A methionine on a strand of the target, an NAD/NADP transhydrogenase alpha subunit-like protein from Azospirillum, offered a flexible, nonpolar surface to a nanobody, with a proline two residues along. All structures and outcomes here were computed rather than measured, so read every effect on binding as a prediction.

Target sequence: MKTFILSDDAMGRPSAVLPAPTTTFTIVLSPGQAKMAPVPTGARVVLFSASAPFWARIGETAAVPTADVLDGNGPEANPVARALEGASLIGLAAASACAVSLSFYR

Starting nanobody, numbered sequentially rather than by an antibody scheme: QVQLQESGGGLVQAGGSLRLSCAASGRTSSINIMGWFRQAPGKEREFVAAVDWGGGRTYYADSVKGRFTISRDNAKNTVFLQMNSLKPEDTAVYYCAGSRDLIGFLPNDDIDYWGKGTQVTVSS

Backbone model:
């Protein structure tokens, strides 16, 4: 698992890019399906990329919302990057077929 | 083929504790993860905690982390959920669940085995 630190440029200075991840999971969701992905031990950051829109909750079960969620526990639509803050799992859900790529950093 | 039987539910005051047990019987060699889900009236069934047979790693929903502890016995057939510092929002039917792998350990069709559930009621 790589550390979440920007790669150096040719002068040894931080660049605008992260190193390529070495710890990636892919979660395949059928329409309306929900799954949970394990967080690998030592991971502190996750990057998301997906083939279609999805909903996520760090540390909790996710579902595709079917009504207003105003209790502060609503899932996030299409998050890009999140600190894990000790969470052991990530809830994922999608209304249509979706493959979600999870890239983990230390 | 696999039967899951919960016990230990009941009524408790807020701040109190309960210990749930789930015994698995039948073809238990097909189970590689066991854990707990809960469902409050009018809400979706949600994940609570799980323990993986392979590495013994435990998983917790953030809403229970630090208050609940999942454990298993050495025989791999029983899991326990120690619930401390209980709150009224913990009131639910608690279901034991078992599956072949962690990714299939979701509230939808991916869970292989379910218990019948045990009621936990936390009074304010």
């Amino acid at each position: 698992m790589k550390t979440f630190i920007l790669s150096d440029d040719a002068m040894g200075r931080p660049s605008a890019v992260l190193p390529a991840p070495t710890t990636t999971f892919t979660i395949v969701l059928s329409p309306g399906q929900a799954k949970m992905a394990p967080v690998p031990t030592g991971a502190r950051v996750v990057l998301f990329s997906a083939s279609a829109p999805f909903w996520a909750r760090i540390g909790e079960t996710a579902a595709v919302p079917t009504a207003d969620v105003l209790d502060g526990n609503g899932p996030e639509a299409n998050p890009v990057a999140r600190a894990l803050e000790g969470a052991s799992l990530i809830g994922l859900a999608a209304a249509s077929a979706c493959a979600v790529s999870l890239s983990f950093y230390r | 083929q696999v039967q899951l039987q919960e016990s230990g539910g009941g009524l408790v005051q807020a701040g109190g504790s309960l210990r749930l047990s789930c015994a698995a019987s039948g073809r238990t060699s097909s189970i590689n993860i066991m854990g707990w889900f809960r469902q409050a009236p009018g809400k979706e069934r949600e994940f609570v905690a799980a323990v993986d047979w392979g590495g013994g790693r435990t998983y917790y929903a953030d809403s229970v982390k630090g208050r609940f502890t999942i454990s298993r016995d050495n025989a791999k057939n029983t899991v326990f959920l120690q619930m401390n510092s209980l709150k009224p929002e913990d009131t639910a039917v608690y279901y034991c669940a078992g599956s072949r792998d962690l990714i299939g350990f979701l509230p939808n069709d991916d869970i292989d085995y379910w218990g019948k559930g045990t009621q936990v009621t936390v009074s304010s």

That methionine, M36, lay against the binder's framework F47 and CDR3 L106, while the proline, P38, met Y59 of CDR2 and L102 of CDR3. The binder's R57 hydrogen-bonded to the backbone of target V39, and its Y60, D62, S63 and K65 made polar contacts with nearby target loops. Each round altered the best design so far, called the template.

Round 1 combined Y59D and L106E, and predicted binding was weaker. Y59 had rested against target P38 and S88, and L106 against A34, K35 and M36. The variant had no reliable bound pose. Carboxylates are costly to bury against nonpolar surfaces, so either substitution could have been responsible.

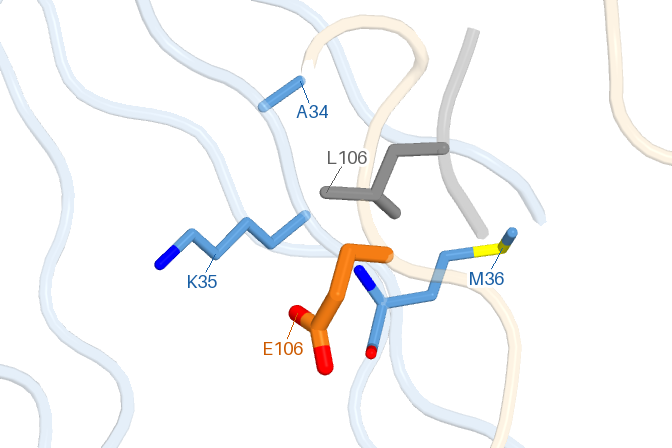
L106E laid onto the earlier pose, with the old side chain in gray, the new in orange, and target A34, K35 and M36 in blue. Here and below, any dashes link polar atoms that lie close in one sampled model; the description keeps to bonds found in a majority of the models.

In round 2, T58W lowered predicted affinity. T58 had made no lasting contact with the target, yet with tryptophan there the binder could not be placed with confidence. The bulky ring may have disturbed its neighbors R57 and Y59, which did touch the target.

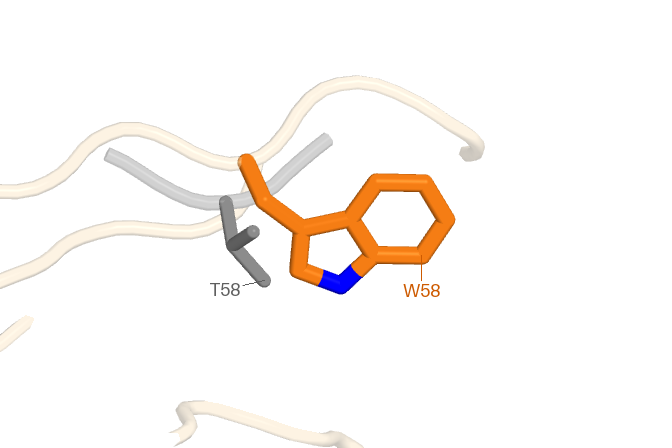
T58W, with no target residue close enough to draw.

Round 3 tried R57K, with a negative predicted effect. Arginine had donated a hydrogen bond to the target's V39 backbone, and the lysine variant's pose was uncertain. Lysine keeps the charge but is shorter and lacks the flat guanidinium group, so charge alone was apparently insufficient.

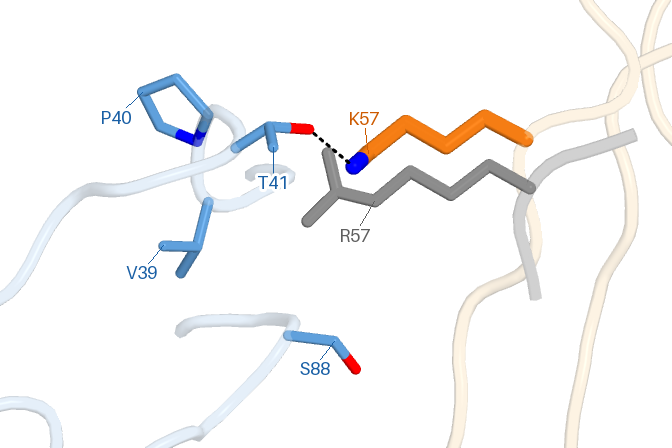
R57K near target V39, P40, T41 and S88.

With F105L in round 4, predicted binding was stronger. Both phenylalanine and leucine only grazed target M36, so the contacts did not explain the gain. F105L entered the template.

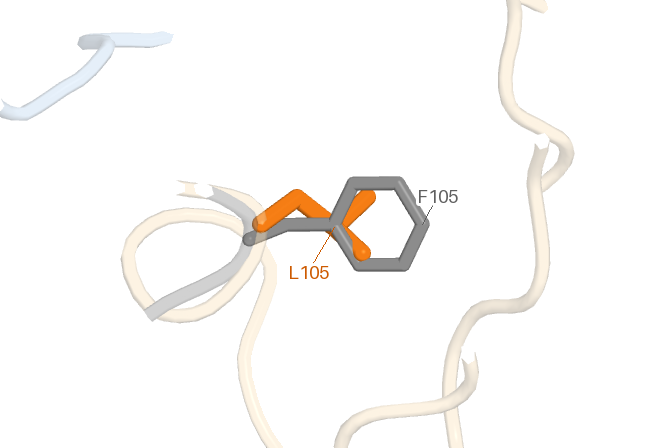
F105L, with no target residue near enough to show.

Round 5 introduced S99G, and predicted affinity was much higher. Neither residue held a contact with the target, but the binder's L102 now packed against M36 as well as P38. Glycine permits backbone angles that other residues resist, and it may have let CDR3 settle more closely onto the strand. The template now carried F105L and S99G.

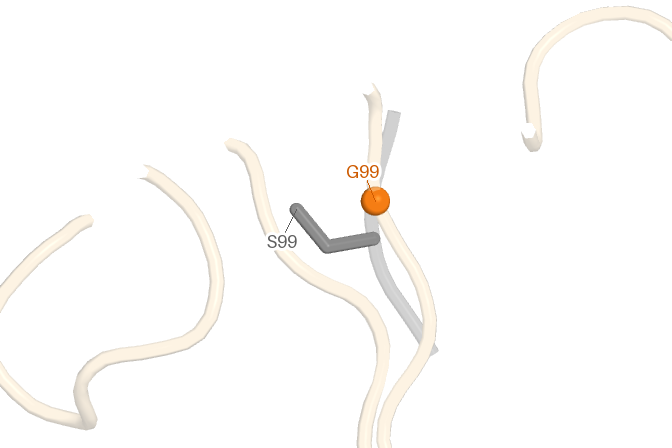
S99G, with no target residue within drawing range.

R57M, in round 6, made predicted binding much weaker. Methionine is long and flexible, but its side chain cannot donate the hydrogen bond that arginine gave to target V39. No dependable pose emerged.

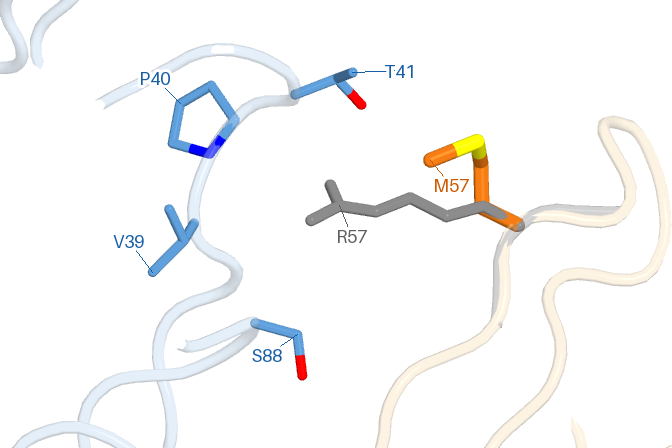
R57M laid onto the earlier pose, beside target V39, P40, T41 and S88.

Round 7 paired L106E with N108Q, and the predicted effect was strongly negative. In this template L106 lay against target K35, while N108 had no regular partner. Glutamate might seem a natural match for lysine, but much of a lysine is hydrocarbon, which suits leucine. The variant had no trustworthy pose, and the loss could not be assigned to either substitution alone.

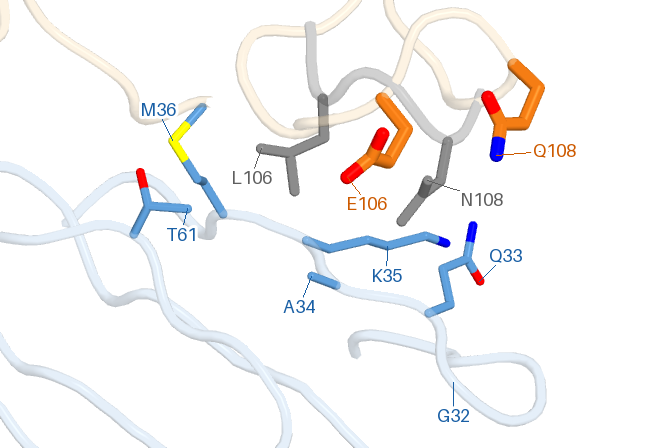
L106E and N108Q laid onto the earlier pose, near target Q33, A34, K35 and M36.

In round 8, N108Y left predicted affinity essentially unchanged. Tyrosine, like asparagine, formed no persistent contact with the target, so the position seemed to have room for a ring but no use for it. The template kept N108.

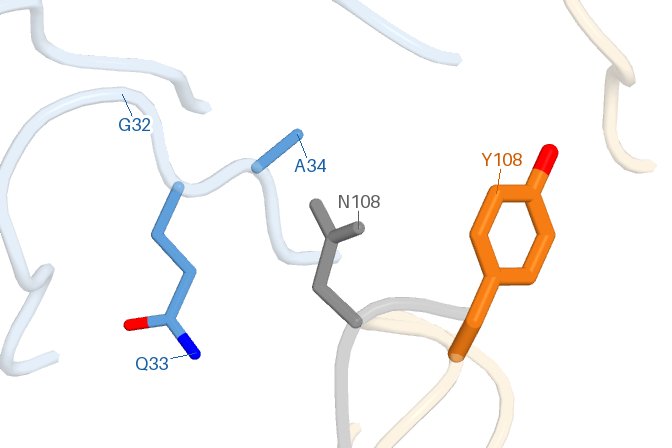
N108Y near target G32, Q33 and A34.

Y59F and L102Q came together in round 9, and predicted binding was far weaker. Y59 had covered target P38 and S88, and L102 had covered M36 and P38, but the variant could not be reliably positioned. One substitution removed a hydroxyl and the other put a polar amide on a nonpolar patch. Their separate costs remained unknown.

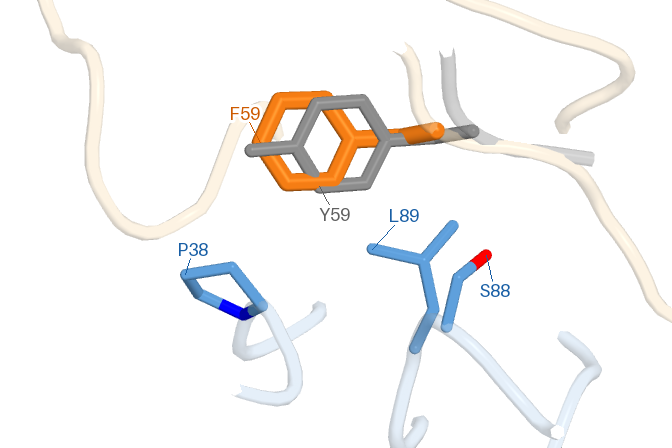
Y59F beside target P38, S88 and L89.

Round 10 tested L102S, which sharply lowered predicted affinity. Serine kept none of leucine's packing on target M36 and P38, and the binder's I103 also lost its contact with K35. A small polar side chain probably left the patch uncovered and loosened the adjoining part of CDR3.

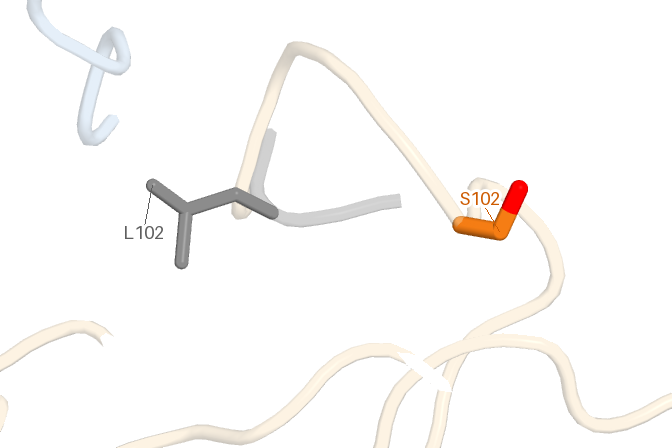
L102S, with the old binder laid onto the new pose and no target residue close enough to draw.

For R57Q in round 11, the predicted effect was negative. The hydrogen bond to target V39 disappeared, and glutamine merely brushed T41. Its amide can donate hydrogen bonds, but it likely lacked the reach to replace arginine's.

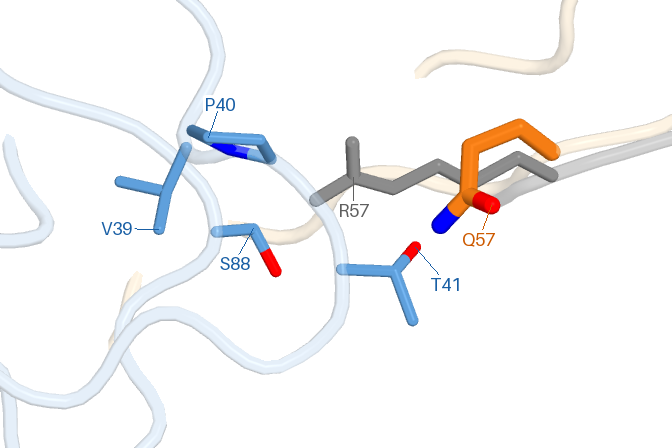
R57Q near target V39, P40, T41 and S88.

Round 12 brought R57V and weaker predicted binding. Short, nonpolar valine gave up the bond to V39 and found no other partner. CDR3 contacts shifted too, with I103 gaining target P38 while L102 lost M36, which suggested that a change in CDR2 could alter how the other loop sat.

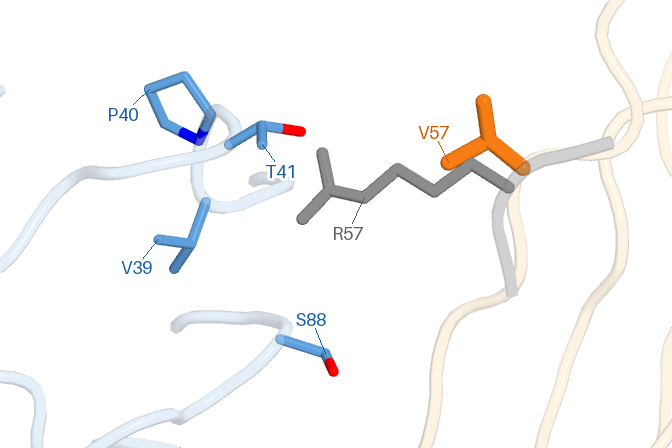
R57V with target V39, P40, T41 and S88.

In round 13, R57F gave much lower predicted affinity. Phenylalanine is flat like a guanidinium group, but its ring offers no conventional hydrogen-bond donor to the target's V39 backbone. The model found no convincing way for this variant to bind.

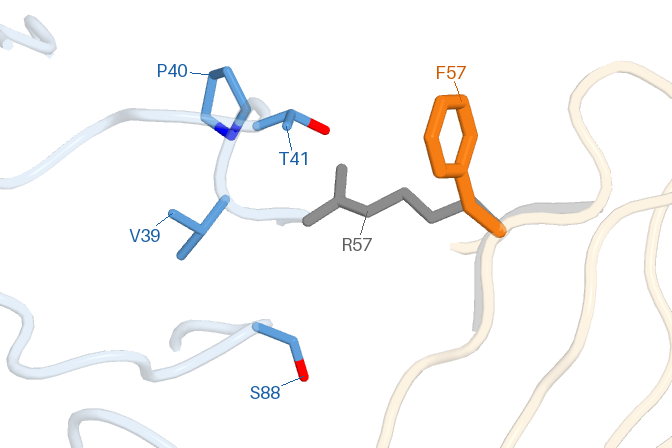
R57F laid onto the earlier pose, near target V39, P40, T41 and S88.

L102D followed in round 14, with a large negative predicted effect. Leucine's packing on target M36 and P38 gave way to an unresolved pose. Aspartate is branched much like leucine, but burying it here would probably strip water from a charge without supplying a partner.

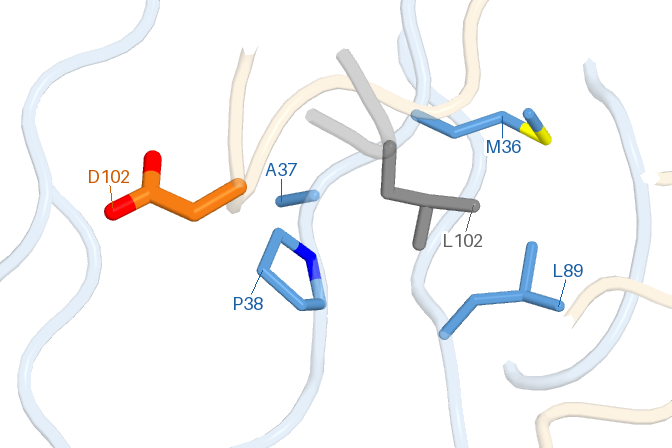
L102D laid onto the earlier pose, facing target M36, A37, P38 and L89.

Round 15 made the single substitution Y59Q, and predicted binding was much weaker. Tyrosine had lain against target P38 and S88, whereas the glutamine variant had no well-defined pose. Aromatic rings pack well against proline, and a flexible amide presumably could not provide the same broad face.

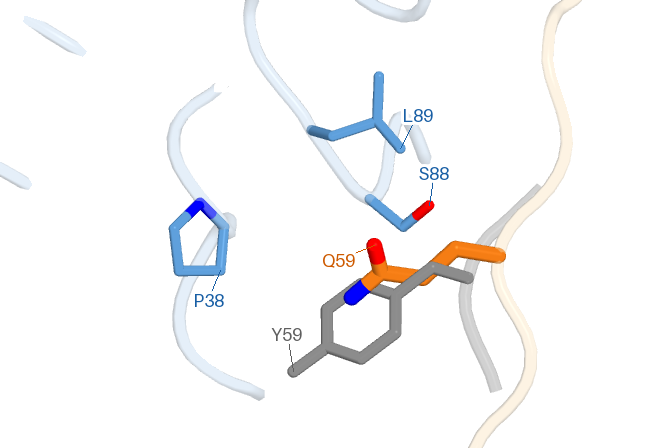
Y59Q beside target P38, S88 and L89.

Round 16 joined W53L with I111T, and predicted affinity was higher. Neither position made steady contact with the target before or after, so the interface offered no explanation, and neither substitution could be credited alone. Both joined F105L and S99G in the template.

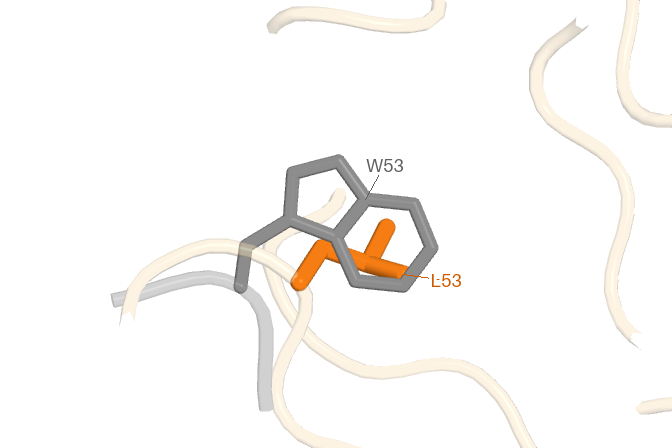
W53L, with no target residue near enough to draw.

With R57N and I103L in round 17, the predicted effect was strongly negative. Asparagine lost arginine's bond to target V39, while leucine retained isoleucine's contacts with I27 and K35. That pattern pointed toward R57N, in line with the earlier substitutions there, although I103L could also have contributed.

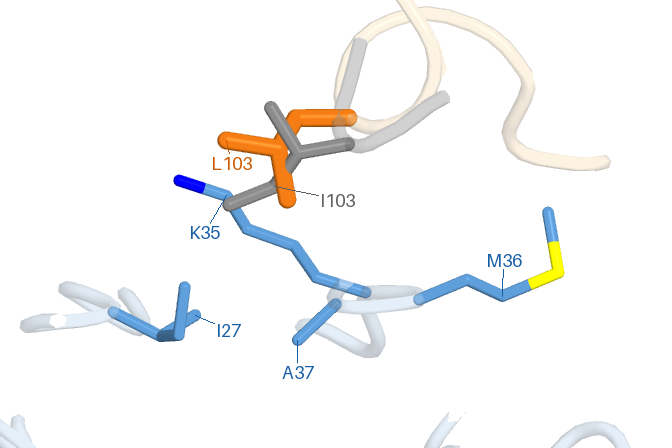
I103L among target I27, K35, M36 and A37.

In round 18, L102Y made predicted binding far weaker. Where leucine had packed on target M36 and P38, tyrosine only skimmed M36, and the binder's L106 lost its contact with K35. Taken with serine and aspartate, this suggested that the spot needed both nonpolar character and a fit close to leucine's.

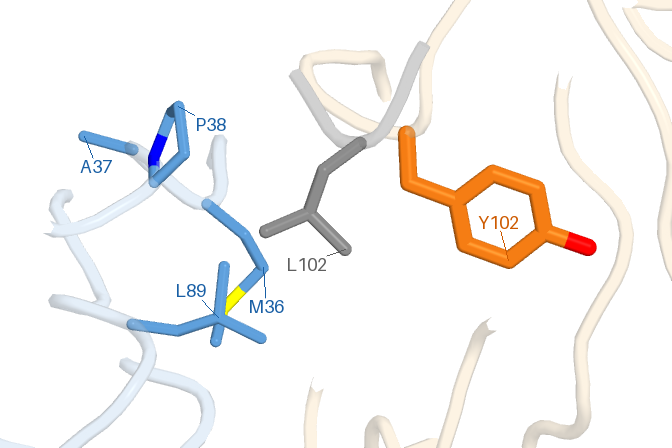
L102Y near target M36, A37, P38 and L89.

Round 19 combined R57L and L105M, and predicted affinity was much lower. The bond to target V39 was gone, and methionine lacked even the light touch that L105 had on M36. The binder's L106 gained a contact with target Q33, which evidently did not compensate. Losing arginine was the likelier cause, though the pair was not separated.

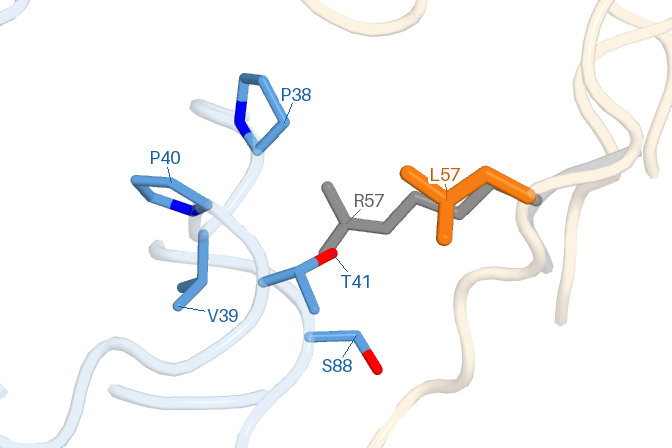
R57L near target P38, V39, P40, T41 and S88.

The best design overall was the template from round 16, carrying W53L, S99G, F105L and I111T. Its predicted binding was much stronger than that of the starting nanobody, and its interface was modeled with confidence.

Final sequence: QVQLQESGGGLVQAGGSLRLSCAASGRTSSINIMGWFRQAPGKEREFVAAVDLGGGRTYYADSVKGRFTISRDNAKNTVFLQMNSLKPEDTAVYYCAGGRDLIGLLPNDDTDYWGKGTQVTVSS

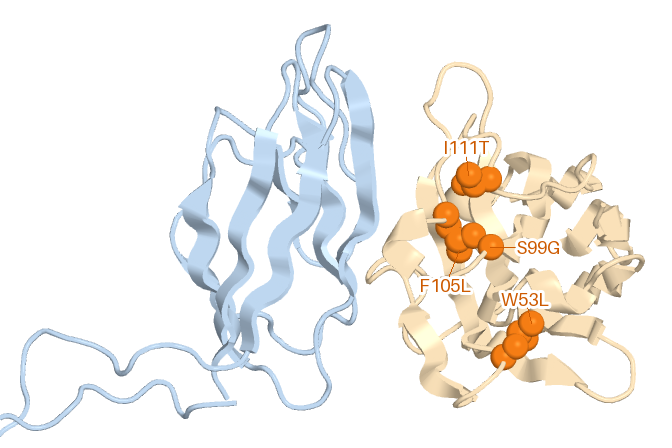
The final complex, with the target in pale blue, the binder in pale orange and the side chains that differ from the start as orange spheres.

For this target, the predictions favored nonpolar cover over the strand from K35 to P38, with hydrogen bonds to the surrounding loops. The clearest preferences in the binder were leucine at 102 against M36 and P38, tyrosine at 59 against P38 and S88, and arginine at 57 reaching the V39 backbone. Aliphatic I103 met target I27 and K35, and L106 also met K35, though neither position was changed on its own.

The framework supplied the rest. Its F37 and F47 packed on target M36, with F47 also reaching L89, while Y60, D62, S63 and K65 hydrogen-bonded to target G59, E60, G86 and S88. These positions went untested, as did the binder's E46, which sat near the like charge of target E60.

The predictions argued against replacing R57, even with lysine, against small polar, charged or bulky aromatic residues at 102, and against glutamine at 59 or tryptophan at 58. They favored keeping the main contact residues and adjusting positions with little or no direct contact, above all with glycine at 99, along with leucine at 105 and the pairing of L53 with T111.